An arginine on a helix of the transcription antitermination protein NusB, from a Chloroflexota bacterium, offers a binder both a positive charge and a long aliphatic stem. Here it faces an antibody Fv, whose heavy and light chains are each numbered sequentially. All structures and binding outcomes below are computed predictions, with no assay behind them.

Target: MAGARRKARRIALEALFEAEFGQRTALATLERVLADEPDAATRDHARELVAAVVRQRDVIDARIELLAPRYAVVQLARIDRTLLRLALGELLHSPTTPARVAISEWVELARSYSGEPARRLLNGVLGRVVREAAGSAGIRPDEGHG

Starting Fv: VH: QVQLQQPGTDLVKPGASVKLSCKASGYTFTDYYMHWVKQRPGQGLEWIGNIFPGNGNINQNEKFKNKATLTVDKSSSTAYMHLSSLTSEDSAVYYCAIEEDFNFYWGQGTTLTVSS VL: DIVMTQSQKFMSTSVGDRVSVTCKASQNLYVYVAWYQQKPGQSPKALIYSASNRHSGVPDRFTGSGSGTDFTLTISDVQSEDLTEYFCEQQFSKSATFGGGTKLEIK

That arginine, target R55, forms a salt bridge with heavy E99. Each candidate is made from, and compared with, the best design so far, called the incumbent.

## Candidate 1

Heavy Y27W, heavy Y33F and light Y30H, applied together, yield a much looser predicted binder. Heavy Y33 had packed against target Q56, D58 and V59 and hydrogen-bonded to D58, light Y30 lay against E31, and heavy Y27 grazed I139. Phenylalanine lacks the hydroxyl for hydrogen bonding, but the variant has no reliable pose and no edit can be singled out.

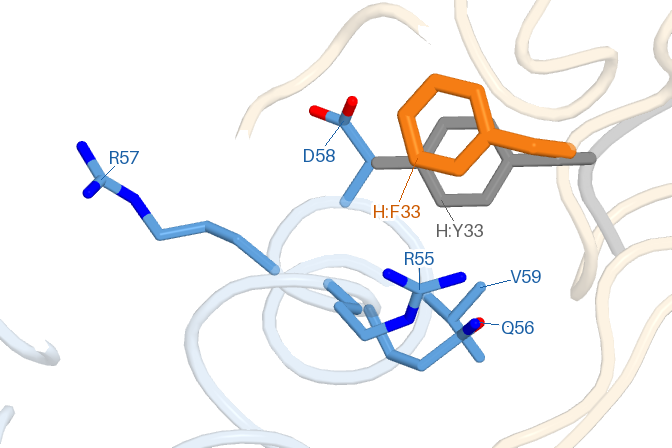
Heavy Y33F laid onto the earlier pose near target Q56, D58 and V59, with the old side chain gray, the new orange and target residues blue. In every panel, a dashed line is a polar contact in that particular model; the text follows the consensus of the predictions, so the two can differ.

## Candidate 2

What heavy N55K does is reduce predicted binding. This CDR-H2 asparagine hydrogen-bonded to target D58, whereas lysine reaches A62 and forms a salt bridge with E65. The pose shifts, and heavy Y33 loses its bond to the D58 backbone. The new charge pairing apparently fails to repay the disturbance.

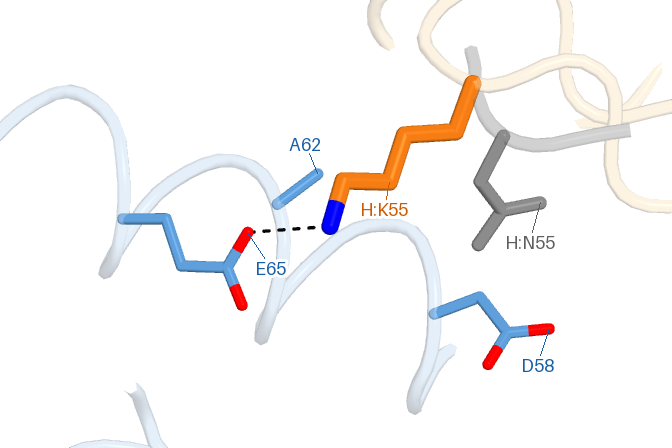
Heavy N55K with target D58, A62 and E65.

## Candidate 3

The expected effect of light S56R is that binding gets neither stronger nor weaker. Neither side chain at this CDR-L2 position touches the target consistently, so the added charge has no steady partner.

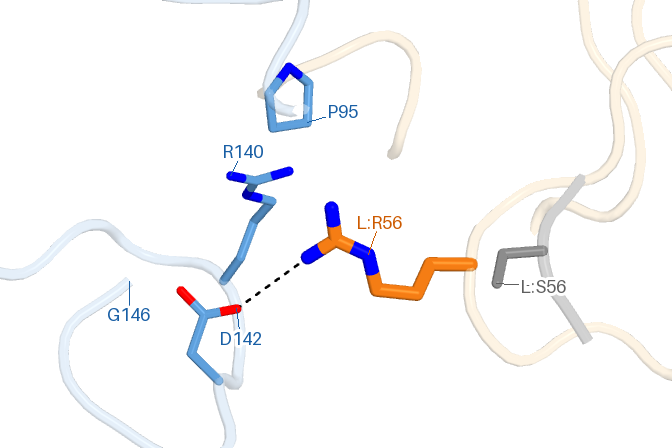
Light S56R with target P95, R140 and D142.

## Candidate 4

If you make heavy N57K and heavy E100W, predicted binding goes up. In CDR-H2, lysine replaces a hydrogen bond to target D58 with a salt bridge. In CDR-H3, glutamate had rested on I139; tryptophan packs against P95, R140 and P141 and hydrogen-bonds to the L92 backbone. A broad ring plausibly suits these proline-containing loops, although the pose also shifts and the credit cannot be divided. Both edits enter the incumbent.

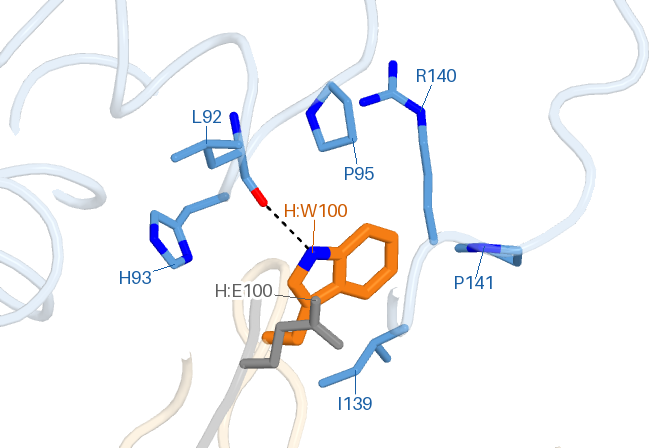
Heavy E100W with target L92, P95, I139, R140 and P141.

## Candidate 5

Heavy Y33W, applied alone, yields a far looser binder in the model. Tyrosine packed against target Q56 and V59 while hydrogen-bonding to D58; with tryptophan, no dependable pose emerges. The bulkier ring, lacking a hydroxyl, probably cannot reproduce that fit.

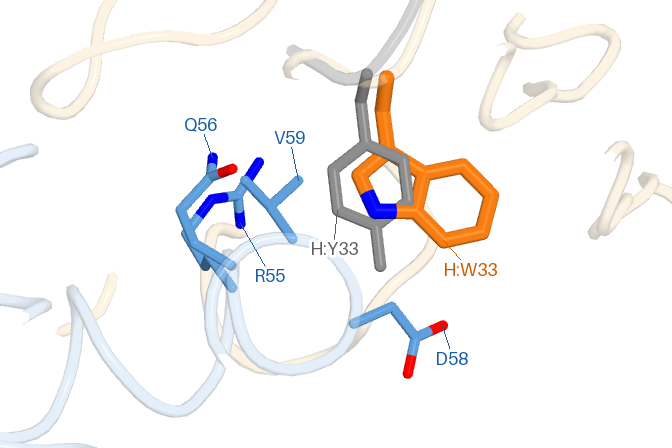
Heavy Y33W with target Q56, D58 and V59.

## Candidate 6

Light S93N boosts predicted binding. Both residues at this CDR-L3 position bond to target R55 through their backbone, and the new contact is elsewhere, between heavy Y105 and P141. The contacts leave the gain largely unexplained. The edit is carried forward.

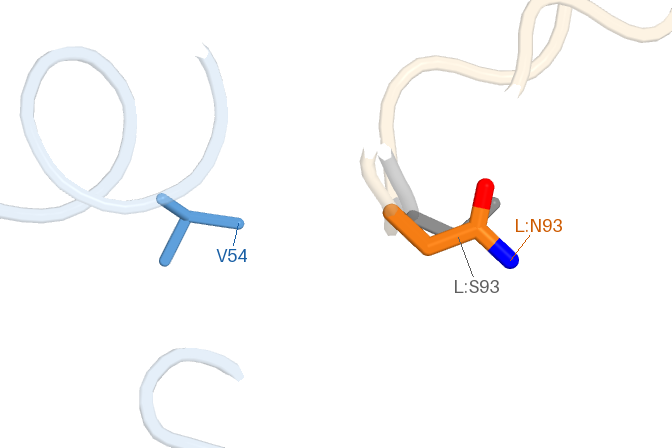
Light S93N with target V54.

## Candidate 7

The predicted effect of heavy Y27R with heavy E99Q is that binding gets weaker. Glutamine still hydrogen-bonds to target R55 but gives up the salt bridge. Arginine moves from tyrosine's partner, I139, to A137, and heavy V2, Y32 and I98 also lose I139. Either the lost charge pair or the lost packing could be responsible.

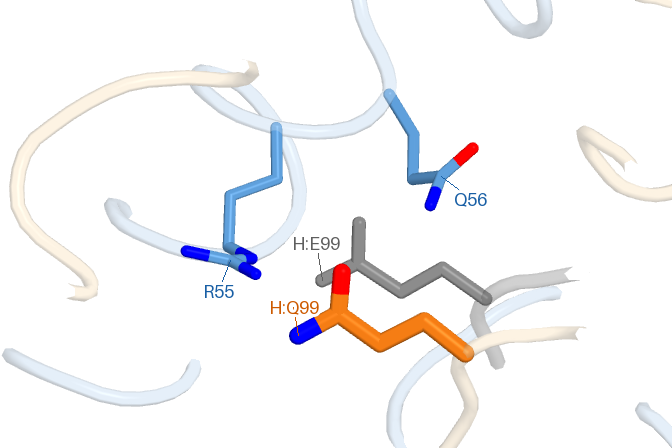
Heavy E99Q with target R55 and Q56.

## Candidate 8

If you make heavy Y33Q, heavy F102Y and light Y30T, predicted binding falls sharply. Glutamine keeps only the packing on target V59, losing Q56 and D58. Threonine keeps E31 but loses A28. The new tyrosine in CDR-H3 bonds to the backbone of R47 and E48 but leaves A52. Removing two aromatic rings may outweigh those new bonds, though the edits are not separated.

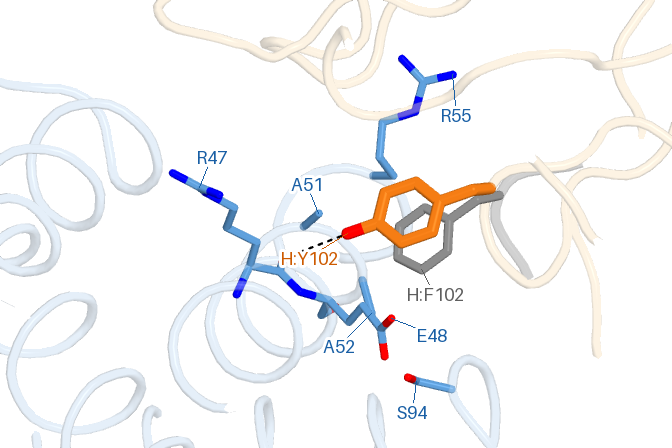
Heavy F102Y with target R47, E48, A51 and A52.

## Candidate 9

Heavy D31N, F52Y and D101G together yield a tighter predicted binder. In CDR-H1, asparagine trades a salt bridge with target R63 for a hydrogen bond, and adds packing on L92 and a bond to the I139 backbone. Y52 covers V59 and A62 as phenylalanine did. Where aspartate only brushed H93 and S94, glycine makes a backbone-to-backbone bond with H93.

Heavy Y32 also moves from I139 onto L92 and P141. Shedding the acidic side chains may let the loops settle closer. All three edits join the incumbent.

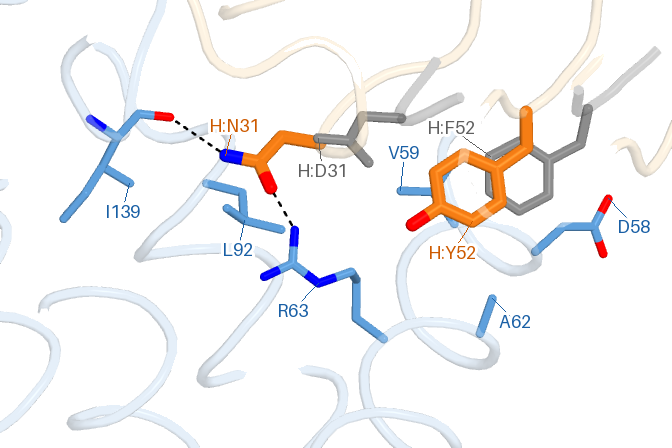
Heavy D31N and F52Y with target V59, A62, R63, L92 and I139.

## Candidate 10

What heavy G101R and light N93S do is reduce predicted binding. Arginine gains a salt bridge with target E48 and packs on H93 and P95, but glycine's backbone bond disappears, as do heavy N31's contacts with L92 and I139. Serine keeps the backbone bond to R55, yet reverses the favorable edit of candidate 6, so arginine cannot be assumed to cause the loss.

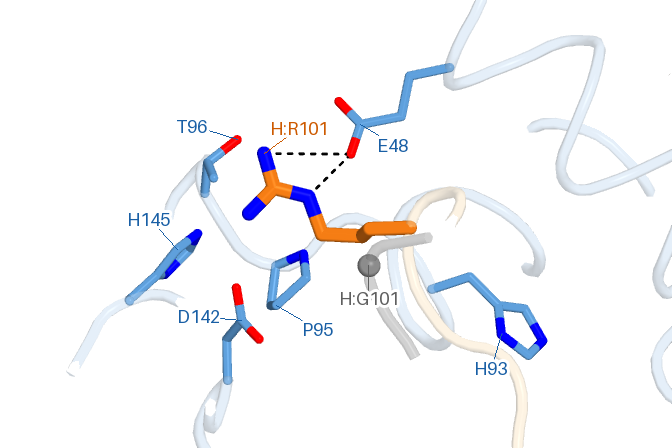
Heavy G101R with target E48, H93 and P95.

## Candidate 11

The expected effect of heavy Y32S, I98V and Y105F is little change in binding. Serine gives up tyrosine's contacts with target L92, H93, I139 and P141 and bonds to Q56. Valine loses P141, and phenylalanine loses the hydrogen bond to D142. New contacts, including light N53 with D44, may compensate. The incumbent stays.

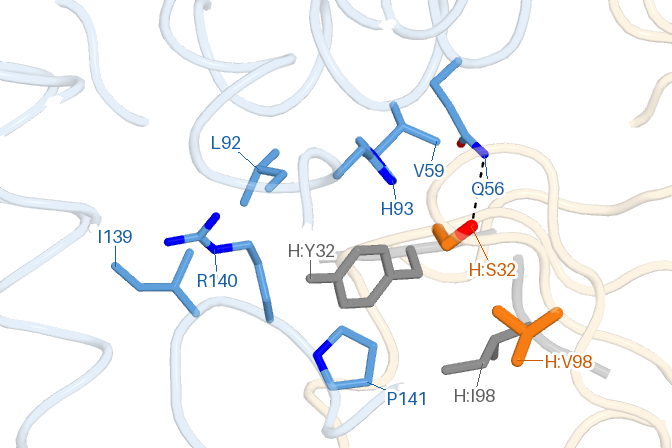
Heavy Y32S and I98V with target Q56, L92, H93 and P141.

## Candidate 12

If you make heavy N59S, light Y30I and light V31A, predicted binding drops steeply. Serine scarcely reaches target D58, to which asparagine hydrogen-bonded. In CDR-L1, isoleucine loses A28 and alanine loses R47. Heavy Y33 also loses a bond to D58, and light Y32 lets go of E31. The smaller side chains seem to loosen both chains' hold at once.

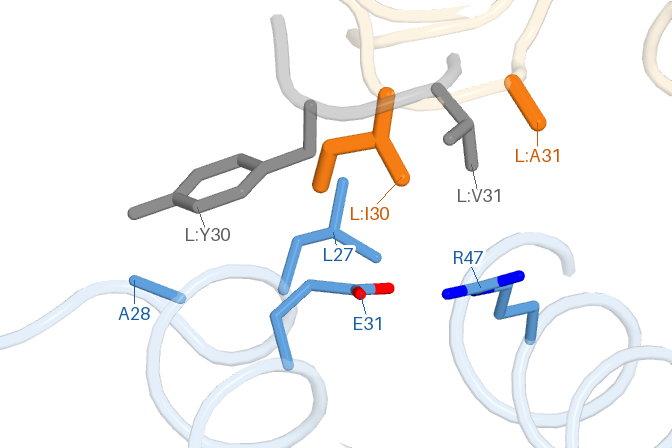
Light Y30I and V31A with target A28, E31 and R47.

## Candidate 13

Heavy N31D, light N53K and light F92V yield a binder predicted to be about equal to the incumbent. Aspartate restores the salt bridge with target R63 but loses L92 and I139. Lysine turns a glancing contact with D44 into a salt bridge, and valine packs on L27 as phenylalanine did. Gains and losses may cancel, and the edits are not kept.

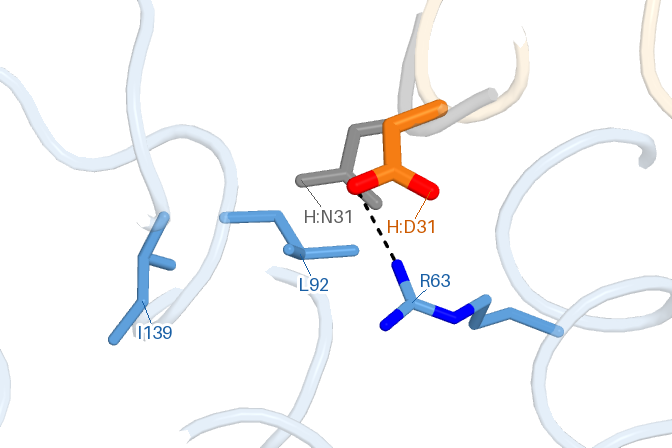
Heavy N31D with target R63, L92 and I139.

## Candidate 14

Heavy Y52D with light S95T leaves predicted binding essentially as it was. Aspartate keeps target V59 but loses A62, while threonine preserves serine's backbone bond to R55. A ring at heavy position 52 thus appears dispensable in this setting. The incumbent is unchanged.

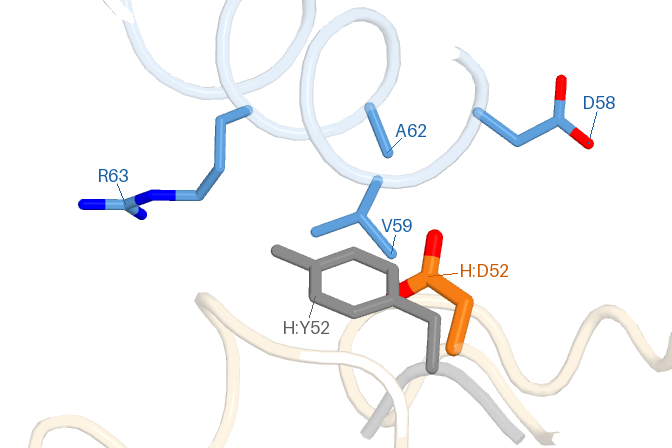
Heavy Y52D with target D58, V59 and A62.

## Candidate 15

The predicted effect of light Y30Q is that binding gets weaker. Glutamine still touches target E31 but loses A28, as threonine and isoleucine did. Because this edit stands alone, it supports the inference that tyrosine's broad ring is useful for spanning both residues.

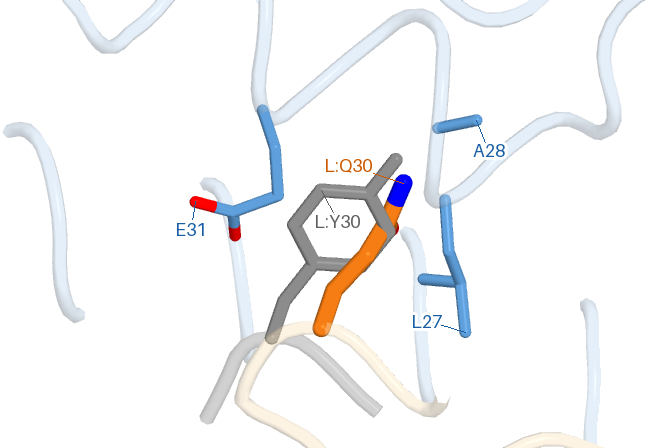
Light Y30Q with target L27, A28 and E31.

## What the target wants

The best design is candidate 9, predicted to bind far better than the start, with a confidently modelled interface. It carries heavy D31N, F52Y, N57K, E100W and D101G, and light S93N.

Final Fv: VH: QVQLQQPGTDLVKPGASVKLSCKASGYTFTNYYMHWVKQRPGQGLEWIGNIYPGNGKINQNEKFKNKATLTVDKSSSTAYMHLSSLTSEDSAVYYCAIEWGFNFYWGQGTTLTVSS VL: DIVMTQSQKFMSTSVGDRVSVTCKASQNLYVYVAWYQQKPGQSPKALIYSASNRHSGVPDRFTGSGSGTDFTLTISDVQSEDLTEYFCEQQFNKSATFGGGTKLEIK

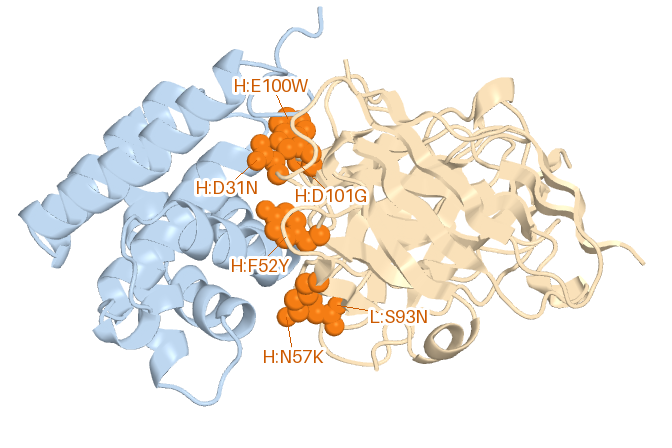
The final complex, with the target pale blue, the binder pale orange and side chains that differ from the start as orange spheres.

The predictions favor a binder that surrounds target R55 and D58. R55 pairs with acidic heavy E99 and light E89 and with the CDR-L3 backbone, where light N93 is preferred to serine. D58 takes hydrogen bonds from heavy Y33 and N59 and salt bridges from heavy K57 and light K94. The clearest side-chain preferences are for tyrosine at heavy 33 and at light 30, the latter covering target A28 and E31.

Around target L92, H93, P95 and P141, the favored combination is a large aromatic at heavy 100 beside glycine at 101, though neither was tested alone. Heavy 31, 32 and 52 and light 56 and 92 appear more tolerant. The predictions argue against replacing either key tyrosine, against trimming the side chains that meet D58 and R47 together, and against adding a salt bridge, as with heavy K55, at the expense of the bonds to D58.